The target was the YokE-like PH domain-containing protein from Desulfitibacter.

Target sequence: MSNLYNKLINFCDYCFEHKELILLQIFKTNDKLYQRVEALDYEYENDYIIFKADNQEEFLIMLDTTTTYIRLKPNISSEHIEFPREKEWGKKIIFEIIDKIHGHDIIFSIGVENEGFLQDYIREYIA

Starting minibinder sequence: MKKNYTKEEIEKFKRRALLIDGYFRFLAKNGIEISSFKRGLKVYKELIEILKENGAFDEKEFPFEKELQ

Folding the sequences together gives this model.
């Protein structure tokens, strides 16, 4: 289990301990938002995570090191803005799982609806 | 642990509980076993307890709560 994967799991545990659900925002080609759901539970092992969502879907994300990777999405103070997803929803995202399947990127953005909670978490545990 | 919640915090907890109540009612209506959502169910129960302890719980607003027994 990678260091970032451990941090992602710790974040998920912390959210549920503090009565916050996980916000999943799924982006496809050209960073277009495809789906937005809240996870009511999750299950994980070293090589996968499953999010169980409010719409009865389960999102299985296989963590194959050749086609997937996790990145932390910190606030960047530079004038160069590289994240188009940040215009509306970026304040609610802390991790992304990027899945490169068949030449197309699927991005599972992980965060919480509560922006203040997320900023407090980032300040306490990330910065 | 924090024992005294502000009025704004209680209202936020109530809105969250109402949202989760709706999620669970939708899932139950579609035949999904709610016990499989261990973490979400724990969050819901904790929110309900906070509302009851602070005089902010109305049984009519949380129809799913009765189904948990």
């Amino acid at each position: 289990m990678s260091n970032l994967y451990n941090k992602l799991i710790n974040f998920c545990d912390y959210c549920f301990e503090h009565k916050e659900l996980i916000l999943l925002q799924i982006f496809k080609t050209n960073d277009k938002l495809y789906q937005r759901v809240e996870a009511l539970d999750y299950e994980y092992e070293n090589d996968y995570i499953i999010f169980k969502a409010d719409n009865q879907e389960e999102f299985l994300i296989m963590l194959d090191t050749t086609t997937t990777y996790i990145r932390l999405k910190p606030n960047i103070s530079s004038e160069h803005i590289e994240f188009p997803r940040e215009k509306e929803w970026g304040k609610k995202i802390i991790f992304e799982i990027i899945d490169k399947i068949h030449g197309h990127d699927i991005i599972f953005s992980i965060g919480v609806e509560n922006e203040g909670f997320l900023q407090d978490y980032i300040r306490e545990y990330i910065a | 642990m924090k024992k005294n919640y502000t009025k704004e915090e209680i209202e936020k907890f109530k809105r969250r509980a109402l949202l989760i109540d709706g999620y669970f009612r939708f899932l139950a209506k579609n035949g999904i076993e709610i016990s499989s959502f261990k973490r979400g169910l724990k969050v819901y129960k904790e929110l309900i307890e906070i509302l009851k302890e602070n005089g902010a719980f109305d049984e009519k607003e949380f129809p799913f709560e009765k189904e948990l027994q």

All structures and outcomes described here were predicted computationally, and none was measured experimentally.

The first candidate changed the binder from R to F at position 16 and I to L at position 20, both in helix 1. The arginine had hydrogen-bonded to the target's K19 backbone and paired with E20, while the isoleucine touched L21. For this variant, predicted affinity improved, making it the running best. In a shifted pose, the phenylalanine met target K19 and L21, and the leucine met L40. Binder R15 and R39 gained salt bridges, though Y23 lost contacts. Better nonpolar packing may have outweighed the lost polar bonds.

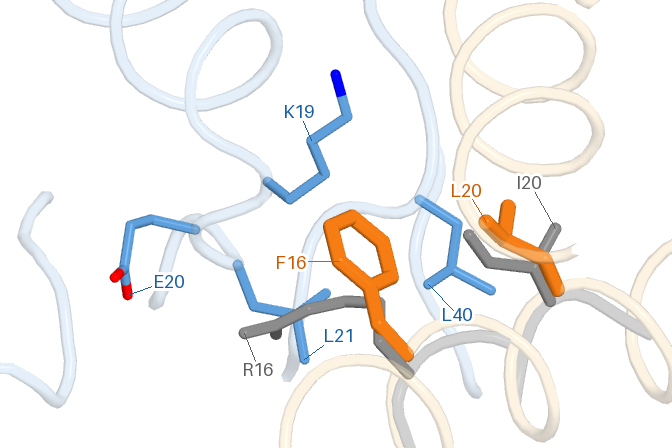
R to F at position 16 and I to L at position 20 (old side chains gray, new orange), with target K19, E20, L21 and L40 (blue). These views use one predicted model apiece and draw its polar contacts as dashes; the text goes by what most predictions agree on, which may be fewer bonds.

The next candidate combined F to E at loop position 37 with L to A at position 47 in helix 2. The phenylalanine had rested against target D41 and K52, and the leucine against K19. Modelled affinity after these edits was greatly reduced. The alanine still reached K19, but the glutamate found no stable partner, perhaps repelled by the target's acidic D41.

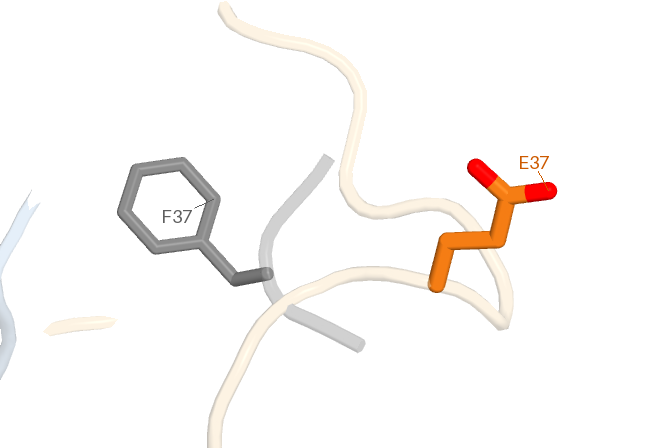
F to E at binder position 37.

L to F at position 20 and F to I at position 37 replaced side chains touching target L40 and the D41/K52 pair, respectively. Against the running best, the computed outcome was a large loss. No reliable pose emerged, so crowding by the new ring and poor fit of the branched isoleucine remained conjectures.

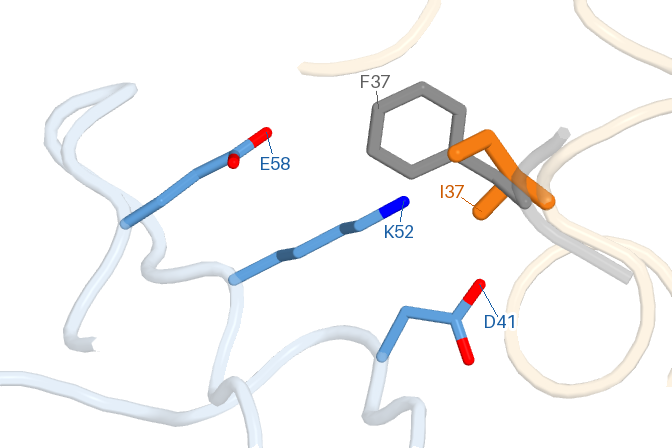
F to I at position 37, with target D41, K52 and E58.

G to A at position 22, a helix 1 site without steady target contact, accompanied F to M at position 37, beside target D41 and K52. For this candidate, predicted affinity rose, and both edits were carried forward. The methionine lay against target L40 and D41, binder F16 also reached L40, and the binder's R39 backbone bonded to D41. The alanine made no lasting contact. Flexible methionine may have fitted better, or alanine may have steadied the helix; neither edit was tested alone.

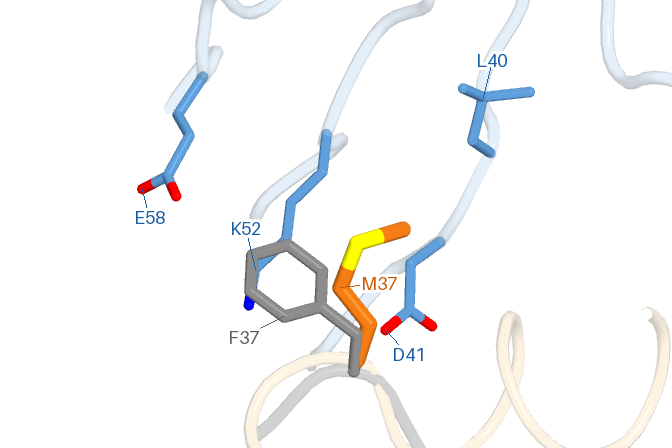
F to M at position 37, with target L40, D41, K52 and E58.

F to W at position 13 came with G to N at position 40, in helix 2. The phenylalanine had touched target K19, and the glycine backbone had hydrogen-bonded to D41. Expected affinity afterwards was sharply reduced. The binder could not be placed with confidence, possibly because one or both larger side chains lacked room.

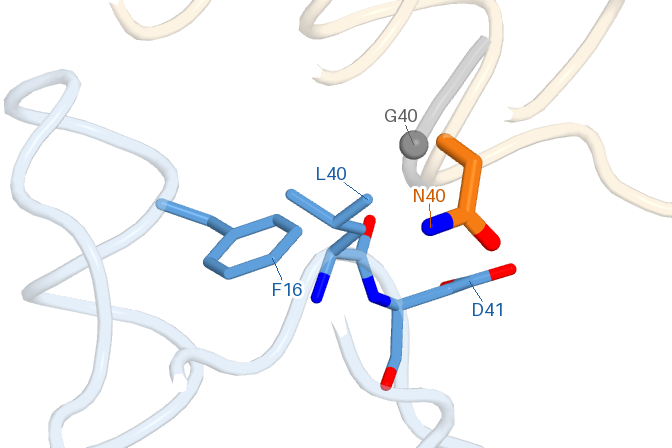
G to N at position 40, with target F16, L40 and D41.

Another candidate carried F to Y at position 16 and R to Q at position 39. The phenylalanine had contacted target F16, K19, L21 and L40. The arginine, in helix 2, had lain against target F16, Y42 and Y44, hydrogen-bonding to D41, Y42 and Y44. The predicted result, relative to the running best, was a heavy loss. The pose was uncertain, but a hydroxyl might suit the nonpolar patch poorly, and glutamine lacks arginine's reach and charge.

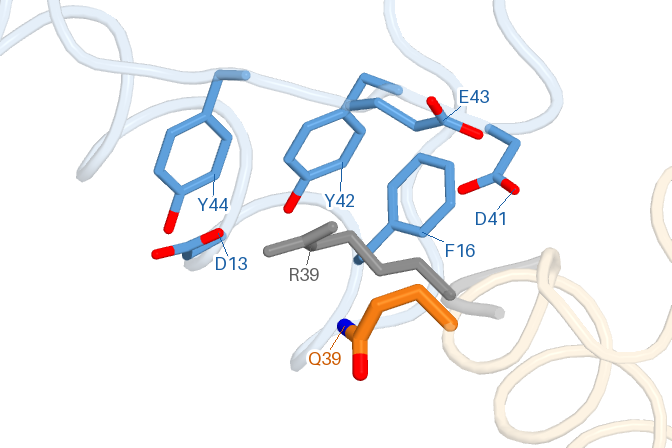
R to Q at position 39, with target F16, D41, Y42 and Y44.

M replaced F at position 16, removing the same ring, while E to R at position 46 removed a salt bridge from helix 2 to target K19. For this variant, computed affinity declined steeply. No dependable complex was obtained, although repulsion between the new arginine and K19 was a plausible contributor.

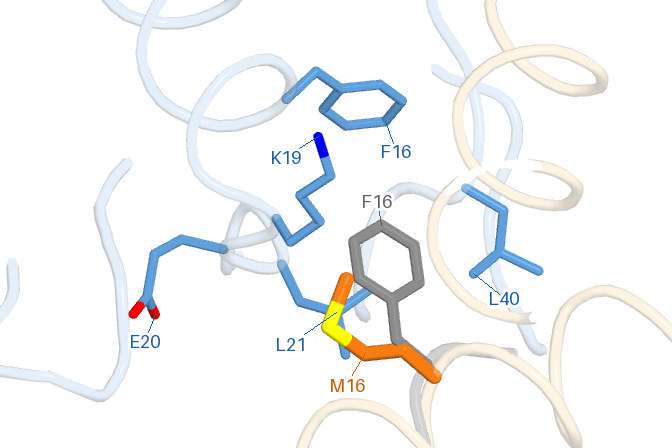
F to M at position 16, with target F16, K19, L21 and L40.

F to L at position 16 and V to G at position 43 altered residues that had both touched the target's F16. Modelled affinity after the edits was much reduced. The binding position was unresolved. Smaller side chains may have left the target's ring exposed, and glycine may have loosened helix 2.

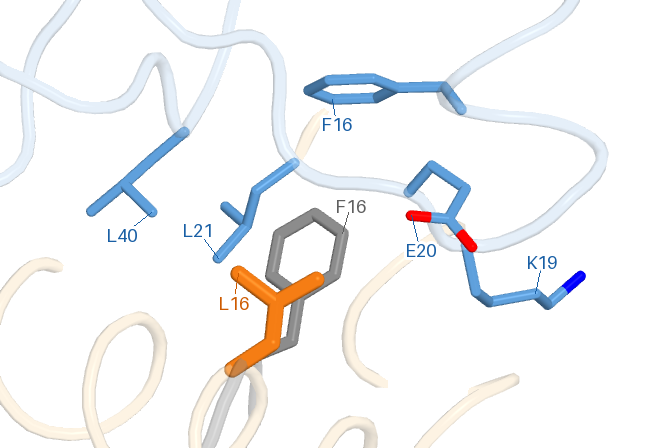
F to L at position 16, with target F16, K19, L21 and L40.

In helix 1, K to Y at position 12 and L to I at position 20 replaced the salt-bridge partner of target E20 and a neighbour of L40. Compared with the running best, the predicted outcome was a large loss. No trustworthy contacts were available to distinguish the lost charge from the return to isoleucine as a cause.

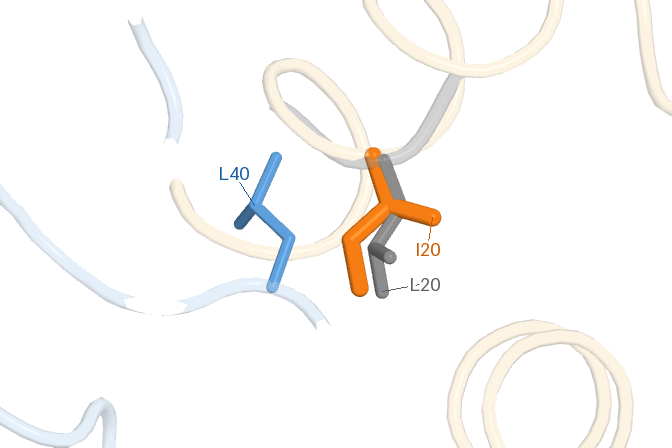
L to I at position 20, with target L40.

Y to F at position 23 was paired with E to K at position 46. The tyrosine had touched target L40 and Q56, and the glutamate had paired with K19. For this candidate, expected affinity fell markedly. Its pose was unreliable. A positive charge facing target K19 was again suspect, though the missing hydroxyl could also have mattered.

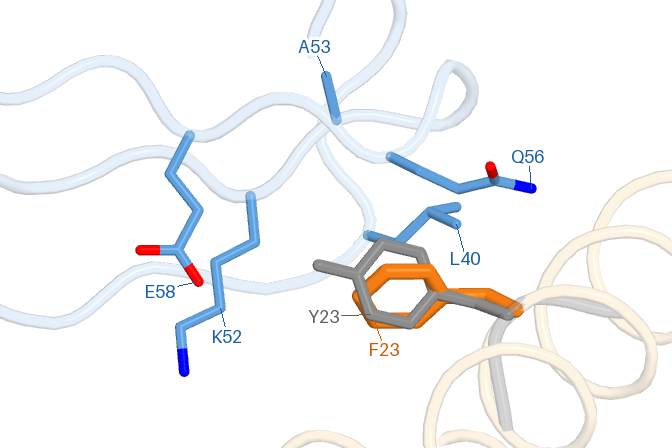
Y to F at position 23, with target L40, K52 and Q56.

M to K at position 37 and G to A at position 40 changed the methionine lying on target L40 and D41 and the glycine bonded to D41. Predicted affinity afterwards was greatly reduced. The lysine formed a salt bridge with target E43 but sat near the like-charged K52, and the alanine touched D41 without the backbone bond. Binder F16 lost some packing and S36 its bond to target K52, suggesting that new ion pairs could not offset a disturbed fit.

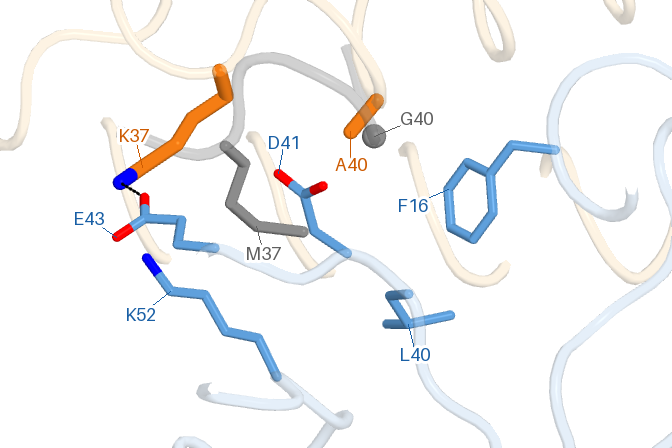
M to K at position 37 and G to A at position 40, with target L40, D41, E43 and K52.

F to V at position 13 and L to T at position 20 replaced residues resting on target K19 and L40, respectively. The computed outcome against the running best was a severe loss. No convincing pose was found. Both replacements are smaller and β-branched, which may have weakened packing and helix 1 itself.

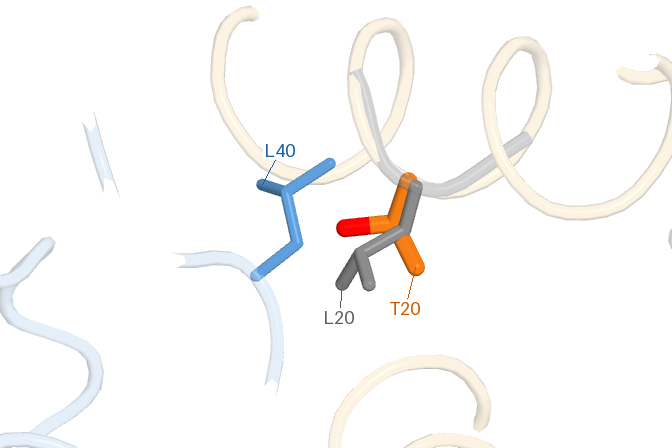
L to T at position 20, with target L40.

K to E at position 12 and E to D at position 46 altered the salt-bridge partners of target E20 and K19. For this variant, modelled affinity declined sharply. The binder shifted, leaving the glutamate near target E43 and the aspartate without a steady partner. Repulsion and lost ion pairing probably both contributed.

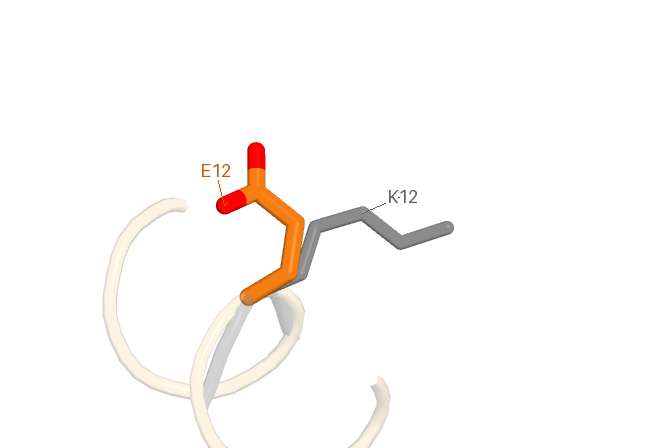
K to E at binder position 12.

F to H at position 26, which had touched target Q56, accompanied R to Y at position 39, which had spanned target F16, Y42 and Y44. Expected affinity after these edits was much reduced. The histidine kept the Q56 contact and added a hydrogen bond. The tyrosine still touched target F16 and Y42 but lost Y44 and the bond to the Y42 backbone, suggesting that a ring could not replace arginine's polar network.

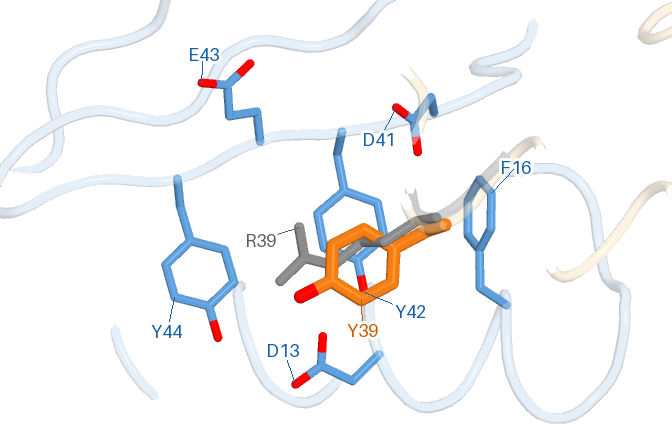
R to Y at position 39, with target F16, D41, Y42 and Y44.

S to R at loop position 36, whose backbone had bonded to target K52, came with R to E at position 39, on the same aromatic cluster. Relative to the running best, the predicted outcome was a large loss. The binder's placement was doubtful, but glutamate may have been unwelcome near the target's acidic D13 and D41.

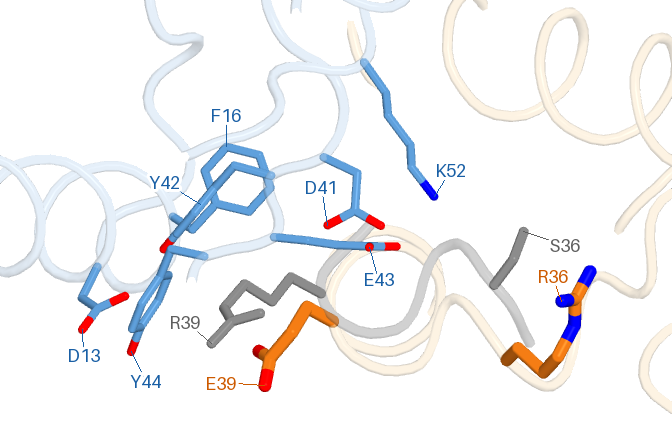
S to R at position 36 and R to E at position 39, with target D13, D41, Y42, Y44 and K52.

M to F at position 37 and E to D at position 46 replaced the methionine on target L40 and D41 and the glutamate paired with K19. For this candidate, computed affinity declined. The aspartate kept the salt bridge, while the phenylalanine exchanged target L40 for K52. Binder S36 and K38 lost their backbone bonds to the target, so a poorer loop fit was a possible cause.

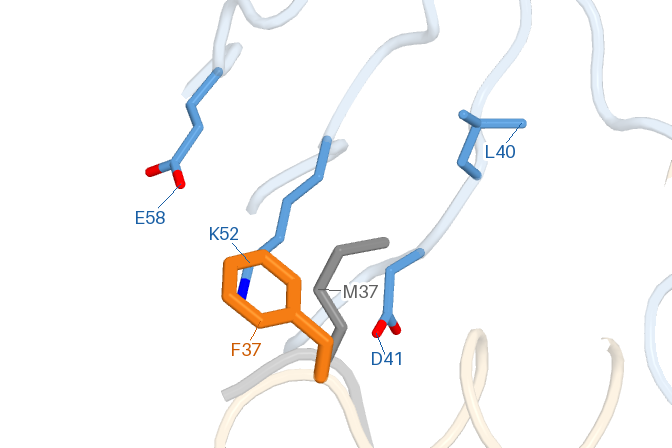
M to F at position 37, with target L40, D41 and K52.

L to E at position 20 and G to H at position 40 changed the leucine against target L40 and the glycine bonded to D41. Predicted affinity afterwards was greatly reduced. No credible pose resulted, perhaps because a charge faced a nonpolar surface or histidine obstructed the backbone's close approach.

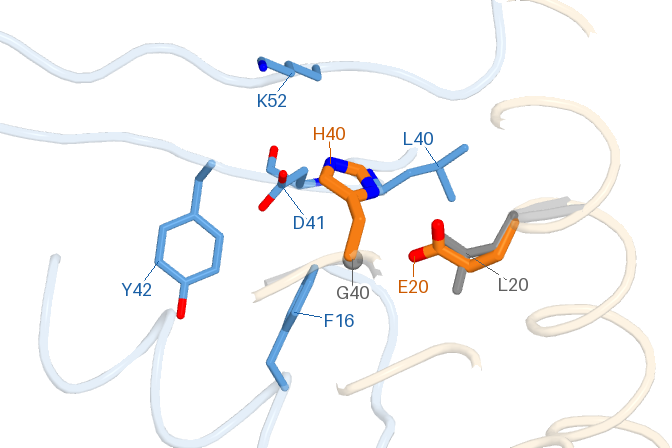
L to E at position 20 and G to H at position 40, with target F16, L40 and D41.

The best design overall was the fourth candidate, predicted to bind far better than the start. It carried R to F at position 16, I to L at position 20, G to A at position 22 and F to M at position 37.

Final sequence: MKKNYTKEEIEKFKRFALLLDAYFRFLAKNGIEISSMKRGLKVYKELIEILKENGAFDEKEFPFEKELQ

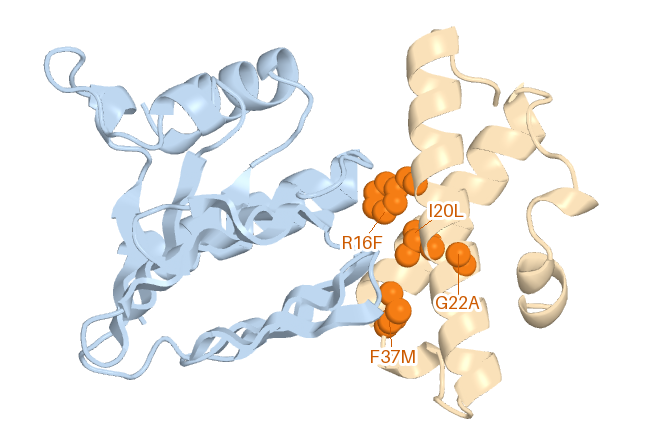
The final complex, with the target pale blue, the binder pale orange and side chains differing from the start as orange spheres.

Because edits came in pairs, preferences at single positions remained inferences. The predictions favored nonpolar cover over target F16, L21, L40 and the stem of K19, supplied by binder F16, L20 and M37 with support from F13, L19, Y23, V43 and L47. They favored arginine at position 39 against target Y42 and Y44, glycine at position 40, and intact backbone bonds to target D41 and K52. Around this core, binder K12, R15 and E46 complemented target E20, E38 and K19, respectively. The predictions disfavored shrinking the nonpolar side chains, placing charge at position 20 or 37, enlarging position 40, and reversing the charge at position 12, 39 or 46.